The target is a thermonuclease family protein from Methylotenera sp., with this sequence: MKIHSNPILLVAFLSLLATSTAQAFTVEVRRVHDGDTIQVLSDTLPMPLANMAVRLRGIDTPELAGKCPAEKAKAKLATAYLKGLVKQGDVLTLNNPKWDKYGGRIDADVTWRDVDLAQAMIAAGYAVPYFGKGAKNDWCAP

The starting binder is a nanobody: QVQLVESGGGLVQVGGSLRLSCVVSGSVSNILSMGWYRQAPGKRREMVADIFLNGYTIYAGSVKGRFTISRDNAKKTSYLQMNNVKPEDTGVYYCRLVLVTAYWGQGTQVTVSS

In silico complex, binder last:
């Protein structure tokens, strides 16, 4: 009489307990610095990384200290546009974050409420795709 | 699929007022921003105003205090109220919509006469 052995249920239960999901790395917006850089705060990173700048990977934006009045003006608009999208206290998800050797910045694929911020800046006309190869866009050209 | 139709342009006297409308047709959701741009003859197209999903607005310095952007989400419509217009406000005004990409209207002419 073998009515109390059911190893299948125990094996199935243990298999379910072995699974885990990866969590996205998240940070809180402190302020927008310019059209491709956001100052953030993380409670999961040690100092100095807890209080860091995040750069939107894969784009080139006009520089506030640009070569000409047209670039400088467009940089101010790009900065204002990104400030319109995200606000202090908003949560950003960082995908594939990497340390930038030049500025204590994190380069990442950044999403906000399922919106890819680099793509939003391109769609708005304040960024072009750029992955580190070739000449950057000439924001002074007519 | 998605189309933007501007209306309300025309001739207006200096110091007068004009209201532009932009109606979005087609299936559209999750608009990130709606905006107005303008182009005077011989000049680059420039931003006039943008309004964002969260209600935040930005204006070009030359129109701040005189122009007001607003939106009616139920009608999928953006409005640009132009008050105290000046000769430099003359140009073709384009509605712009940002989702995953940008969509543009065909433009409406605004002519400011003295």
């Amino acid at each position: 009489m073998k009515i109390h052995s059911n190893p299948i249920l125990l094996v199935a239960f243990l298999s379910l307990l072995a699974t885990s999901t990866a969590q996205a790395f998240t940070v809180e917006v402190r302020r927008v610095h310019d059209g491709d850089t956001i100052q953030v705060l993380s409670d999961t990173l040690p100092m100095p990384l807890a209080n860091m700048a995040v750069r939107l990977r894969g784009i080139d934006t006009p520089e506030l200290a640009g070569k000409c009045p047209a670039e400088k003006a467009k940089a101010k608009l790009a900065t204002a546009y990104l400030k319109g999208l995200v606000k202090q206290g908003d949560v950003l998800t960082l995908n594939n974050p990497k340390w930038d050797k030049y500025g204590g910045r994190i380069d990442a694929d950044v999403t906000w409420r399922d919106v890819d911020l680099a793509q939003a800046m391109i769609a708005a006309g304040y960024a072009v795709p750029y992955f580190g190869k070739g000449a950057k866009n000439d924001w002074c050209a007519p | 699929q998605v189309q933007l139709v501007e209306s309300g342009g025309g001739l207006v006297q200096v110091g007068g007022s004009l209201r532009l409308s932009c109606v979005v047709s087609g299936s559209v959701s999750n608009i990130l921003s709606m905006g107005w741009y303008r182009q005077a003859p011989g000049k680059r197209r420039e931003m006039v105003a943008d309004i964002f999903l969260n209600g935040y607005t930005i204006y070009a310095g030359s129109v701040k205090g005189r122009f007001t952007i607003s939106r009616d989400n139920a009608k999928k419509t953006s409005y640009l109220q132009m008050n105290n217009v000046k000769p430099e406000d003359t140009g073709v005004y384009y509605c712009r919509l940002v989702l995953v990409t940008a969509y543009w209207g065909q433009g409406t002419q605004v002519t400011v006469s003295s």

Residues are numbered sequentially along each chain, not by an antibody scheme. All structures and binding outcomes here are computed predictions, not measurements.

The site centres on two helical stretches of the target. On one, binder Ser33 hydrogen-bonds to target Tyr81, while the CDR2 residues Phe52, Asn54, Tyr56 and Ile58 gather around target Ala80, Tyr81, Gly84 and Leu85. On the other, the CDR3 residues Arg96, Val98 and Val100 meet target Ala124, Ala123 and Gln119. Each mutant is made from, and compared with, the parent sequence, meaning the best design so far.

The first mutant, Asn54Phe + Ile58Phe, gives a large predicted loss and cannot be placed reliably on the target. In the parent sequence, Asn54 hydrogen-bonds to the backbone of target Gly84, and Ile58 rests on target Ala80. A phenylalanine side chain cannot form that bond, and two new rings may be too bulky so close to the helix.

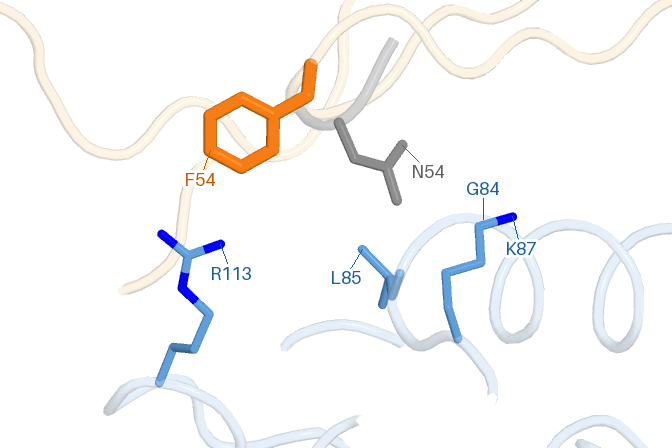
Asn54Phe overlaid on the parent pose near target Gly84, Leu85, Lys87 and Arg113, with the old side chain gray, the new one orange and target residues blue. These views use one predicted model apiece and draw its polar contacts as dashes; a bond that most other predictions lack is treated as absent in the text.

Leu53Phe + Thr101Pro is expected to reduce affinity. Leu53 only grazes target Arg113, whereas Phe53 lies against both Trp112 and Arg113 of the target. Binder position 101 stays marginal to target Ala123, and Tyr56 loses target Lys87. Since contacts mostly grow, they do not explain the loss; proline may strain the CDR3 backbone.

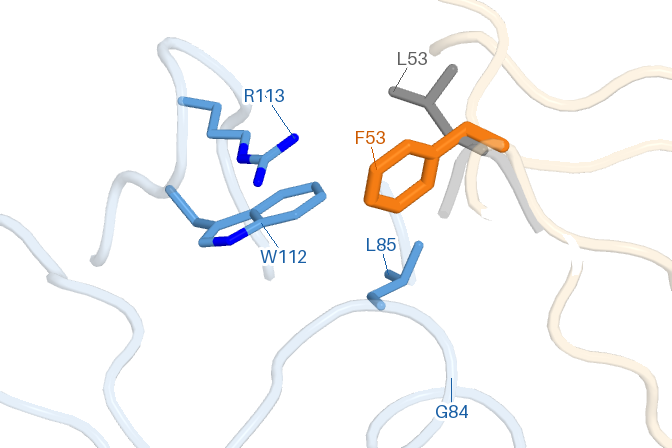
Leu53Phe beside target Trp112 and Arg113.

Phe52Gly + Val98Ile brings a large predicted loss, with no dependable binding mode. The Phe52 ring covers target Tyr81, Gly84 and Leu85, and glycine removes that cover while making the backbone more flexible. This seems more disruptive than enlarging Val98 against target Ala123, although the pair does not separate the two effects.

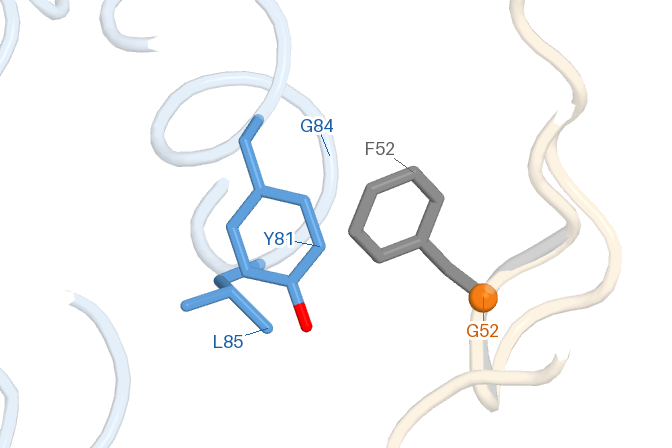
Phe52Gly overlaid on the parent pose, with target Tyr81, Gly84 and Leu85.

Phe52Arg + Ile58Ser is expected to reduce affinity sharply, and the geometry of the complex becomes uncertain. Arginine brings a charge to the largely nonpolar patch under Phe52, while serine offers target Ala80 less hydrocarbon than Ile58 does. Burying a charge without a partner is generally costly, which may be part of the problem.

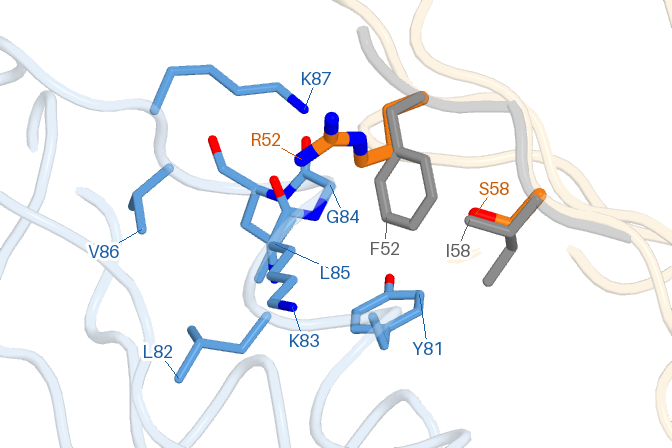
Phe52Arg + Ile58Ser overlaid on the parent pose, along target Tyr81 to Lys87.

In CDR1, Leu32Trp + Ser33Asn produces a large predicted loss. Leu32 normally sits against target Val115, and Ser33 both touches and hydrogen-bonds to target Tyr81. Both replacements are larger and may crowd these contacts, but the mutant has no trustworthy pose in which to check.

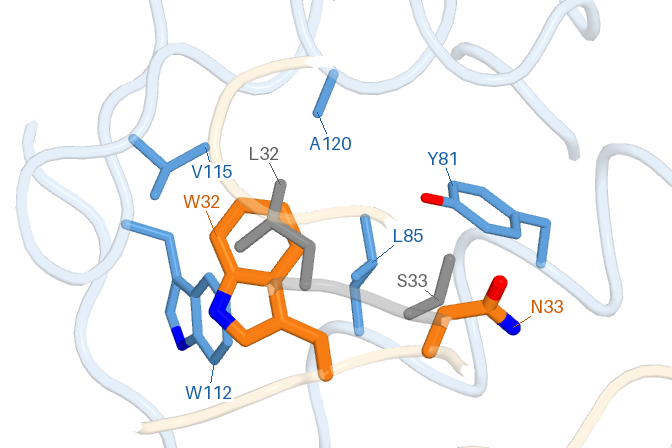
Leu32Trp + Ser33Asn near target Tyr81, Leu85 and Val115.

For Phe52Leu + Ala102Ser, the result is a predicted loss. Leu52 keeps the contacts with target Tyr81, Gly84 and Leu85, and Ser102 turns a glancing contact with target Ala123 into a hydrogen bond to its backbone. Binder Tyr37 switches its bond from target Tyr126 to the Ala124 backbone, and binder Asp50 takes up Tyr126. No clear cause emerges, a reminder that extra hydrogen bonds do not guarantee a better design.

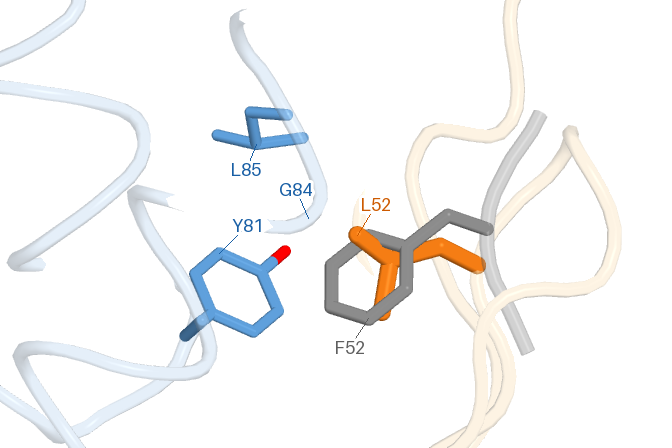
Phe52Leu against target Tyr81, Gly84 and Leu85.

Leu32Pro + Phe52Tyr is expected to reduce affinity greatly, leaving the binder without a well-defined position. Proline replaces the leucine that meets target Val115 and restricts the CDR1 backbone. Tyrosine keeps the ring at 52 but adds a hydroxyl that may lack a partner. Either could be responsible.

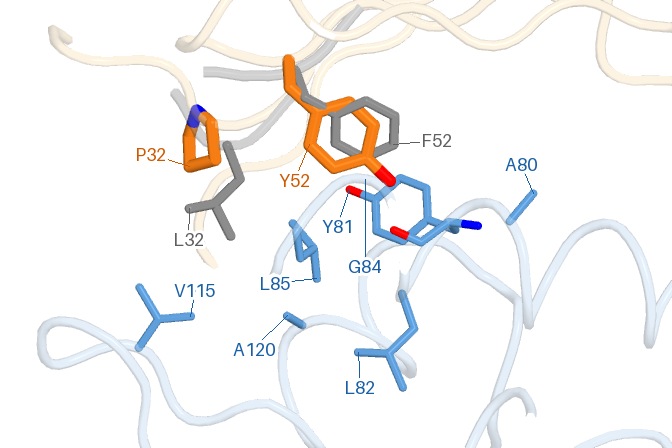
Leu32Pro + Phe52Tyr overlaid on the parent pose, near target Tyr81, Gly84, Leu85 and Val115.

Ser33Pro + Phe52Leu also gives a large predicted loss and no reliable complex. Proline removes the serine that bonds to target Tyr81. Because Leu52 still allows a defined interface when paired with Ser102, suspicion falls mainly on Pro33.

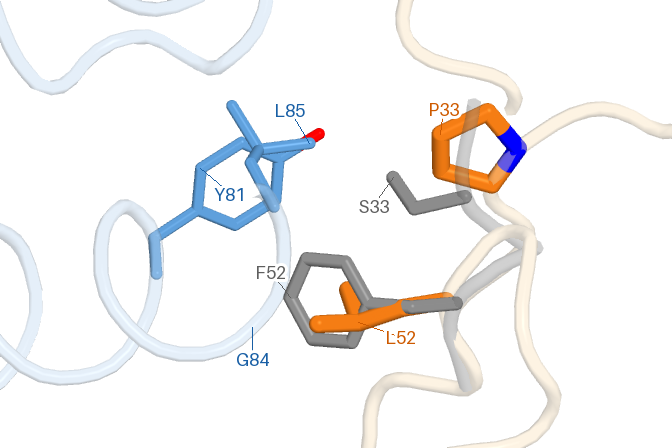
Ser33Pro + Phe52Leu overlaid on the parent pose, with target Tyr81, Gly84 and Leu85.

Phe52Ile + Val100Ser yields a predicted gain and becomes the parent sequence. Ile52 retains the contacts with target Tyr81, Gly84 and Leu85, while position 100 gives up its backbone hydrogen bond to target Gln119. Nearby, binder Leu32 gains target Leu85 and binder Leu53 gains target Trp112, although Tyr37 loses its bond to target Tyr126. The compact, branched isoleucine may let its neighbours settle closer, but its effect cannot be separated from that of Ser100.

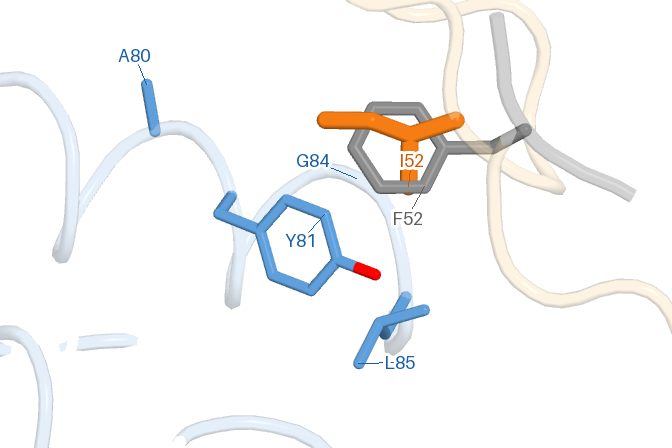
Phe52Ile beside target Ala80, Tyr81, Gly84 and Leu85.

With Ile52Asp + Tyr56Val, there is a large predicted loss and the binder's placement is unresolved. Aspartate puts a negative charge where isoleucine supplies nonpolar packing, probably an expensive exchange. Valine also shortens the side chain that reaches target Ala80 and Gly84.

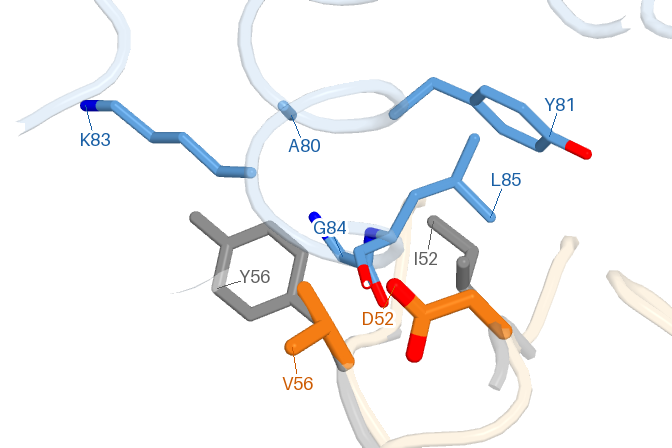
Ile52Asp + Tyr56Val overlaid on the parent pose, near target Ala80, Tyr81, Gly84 and Leu85.

Ile52Asn + Ala102Pro is expected to reduce affinity steeply. Asn52 hydrogen-bonds to the backbone of target Gly84 but abandons isoleucine's packing across target Tyr81, Gly84 and Leu85, and binder Asn54 also loses its packing against Gly84. Pro102 meets target Ala123 more fully than alanine does. A polar bond appears to be poor compensation for nonpolar cover at 52, though the proline may carry its own cost.

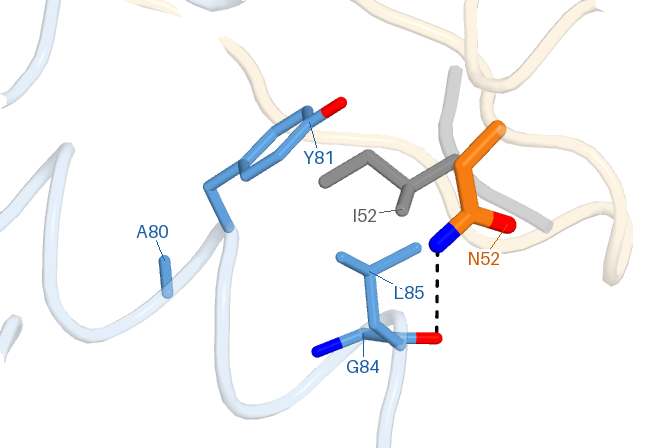
Ile52Asn beside target Tyr81, Gly84 and Leu85.

Leu32Ile + Ser33Thr leads to a large predicted loss, with no credible docked arrangement. In the parent sequence, Leu32 spans target Leu85 and Val115, and Ser33 bonds to target Tyr81. Both substitutions preserve the chemistry but add a branch next to the backbone, suggesting that shape matters in this part of CDR1.

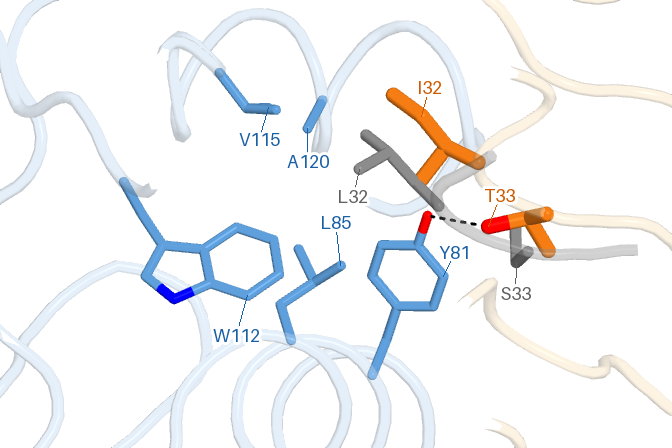
Leu32Ile + Ser33Thr near target Tyr81, Leu85 and Val115.

Leu32Val + Asn54Ile is expected to reduce affinity severely, and its pose is too uncertain to interpret. Valine may be too short to bridge target Leu85 and Val115. Asn54 holds the backbone of target Gly84 through both its own backbone and its side chain, and isoleucine cannot supply the side-chain bond.

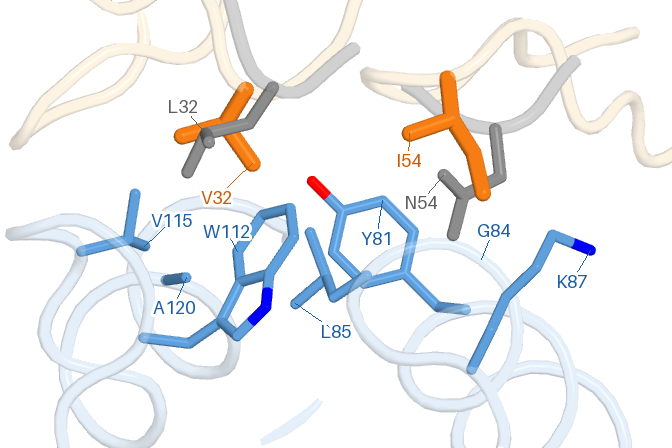
Leu32Val + Asn54Ile near target Gly84, Leu85 and Val115.

Leu53Phe + Ile58Leu is expected to enhance affinity, and both substitutions are carried forward. Phe53 keeps the contact with target Trp112 and adds target Leu85, which binder Leu32 and Ile52 relinquish. Leu58 covers target Ala80 and Tyr81 as isoleucine does, while binder Met47 and Ala102 gain target Tyr126 and Ala123, respectively. The earlier loss with Phe53 may therefore reflect its Pro101 partner or the different parent sequence.

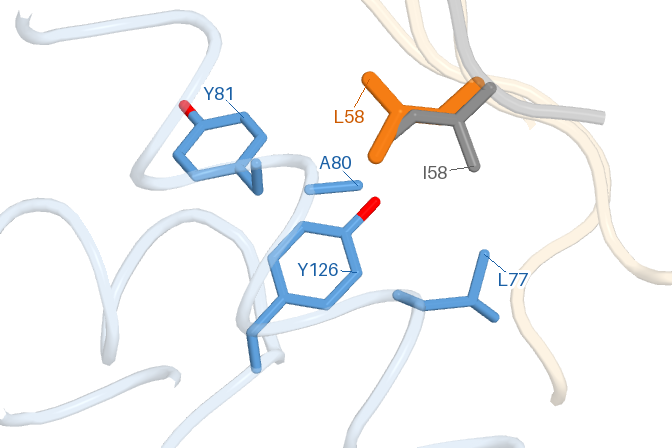
Ile58Leu among target Leu77, Ala80, Tyr81 and Tyr126.

Tyr56Arg + Arg96Tyr results in a predicted loss. Position 56 shifts from target Gly84 to Ala80, and Tyr96 only brushes target Ala124, losing arginine's hydrogen bond to that backbone. Binder Met47 also parts from target Leu77 and Tyr126. A rigid ring is plausibly less able to reach a backbone carbonyl than a flexible, positively charged side chain.

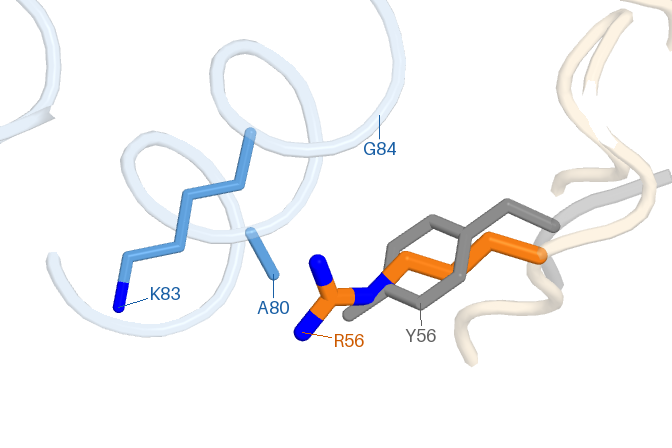
Tyr56Arg beside target Ala80, Lys83 and Gly84.

Leu32Tyr + Tyr56Arg shows a large predicted loss, with no settled orientation on the target. The substituted residues normally touch target Val115 and Gly84, respectively. Arg56 is compatible with a defined pose in the previous mutant, so the bulky Tyr32 is the likelier cause, in keeping with the other mutants that replace Leu32.

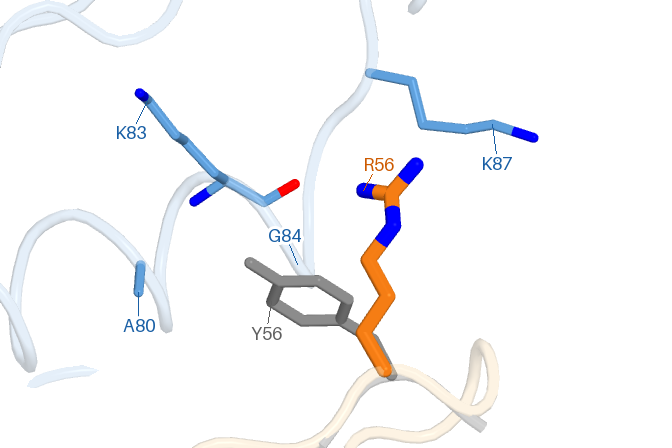
Tyr56Arg overlaid on the parent pose, near target Ala80, Lys83, Gly84 and Lys87.

Asp50Val + Tyr56Gln is expected to reduce affinity by a wide margin, and no convincing complex emerges. Asp50 lies against target Tyr81 and hydrogen-bonds to target Tyr126, a bond that valine's side chain cannot make. That may matter more than replacing the ring beside target Gly84, though neither substitution is tested alone.

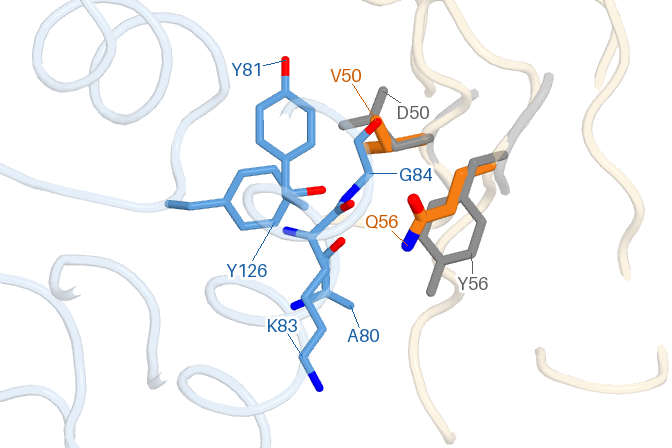
Asp50Val + Tyr56Gln overlaid on the parent pose, near target Tyr81, Gly84 and Tyr126.

Tyr56Thr + Arg96Lys delivers a predicted gain and is kept. Lys96 hydrogen-bonds to the backbones of both target Ala123 and Ala124, where arginine reaches only Ala124. Its ammonium group probably suits the exposed carbonyls at the end of this helix. Thr56 makes little contact with target Gly84, and binder Met47 loses target Leu77 and Tyr126, but binder Leu32 and Ile52 regain target Leu85 and Phe53 adds target Arg113. Either substitution could contribute to this rearrangement.

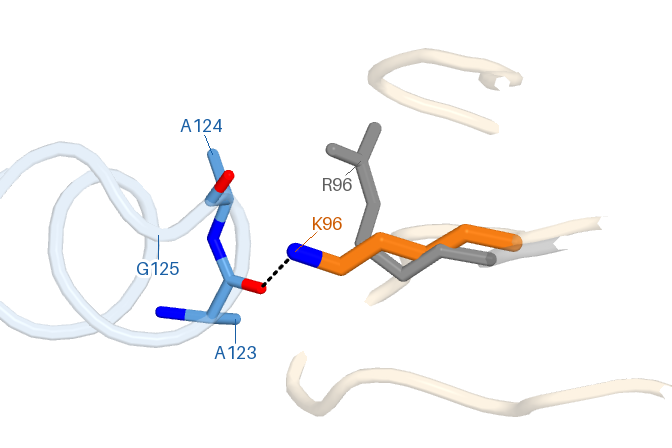
Arg96Lys beside target Ala123, Ala124 and Gly125.

The best design overall is thus Phe52Ile + Leu53Phe + Tyr56Thr + Ile58Leu + Arg96Lys + Val100Ser, with a confidently modelled interface and a large predicted gain over the start: QVQLVESGGGLVQVGGSLRLSCVVSGSVSNILSMGWYRQAPGKRREMVADIIFNGTTLYAGSVKGRFTISRDNAKKTSYLQMNNVKPEDTGVYYCKLVLSTAYWGQGTQVTVSS

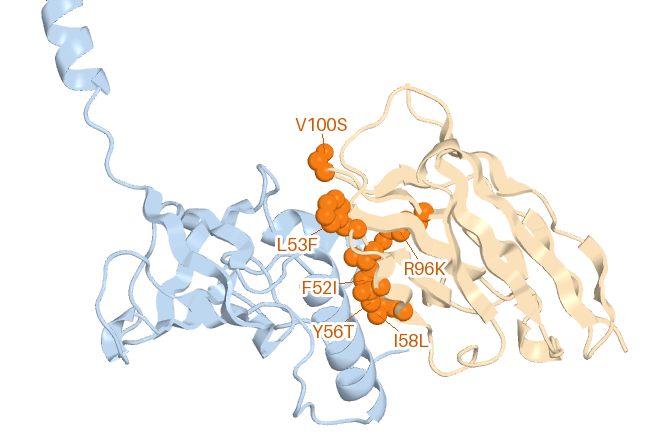
The final complex, with the target pale blue, the binder pale orange and the substituted side chains as orange spheres.

Because substitutions come in pairs, the lessons for single positions are inferences. The predictions favor closely fitted nonpolar side chains around the target's Tyr81 helix: binder Ile52 over target Tyr81, Gly84 and Leu85, Leu58 over target Ala80 and Tyr81, Leu32 between target Leu85 and Val115, and aromatic Phe53 against target Trp112 and Arg113. Small nonpolar Val98 and Ala102 on the binder cover target Ala123.

They also favor well-placed polar groups around this packing: binder Ser33 for target Tyr81, Asp50 for target Tyr126, Asn54 for the target Gly84 backbone, and a flexible donor such as Lys96 for the target Ala123 and Ala124 backbone. Binder positions 56 and 100 can be small and polar. The changes to avoid, on these predictions, are glycine, charge or added polarity at 52, proline or altered bulk and branching at 32 and 33, and replacements that give up the hydrogen bonds at 50, 54 and 96.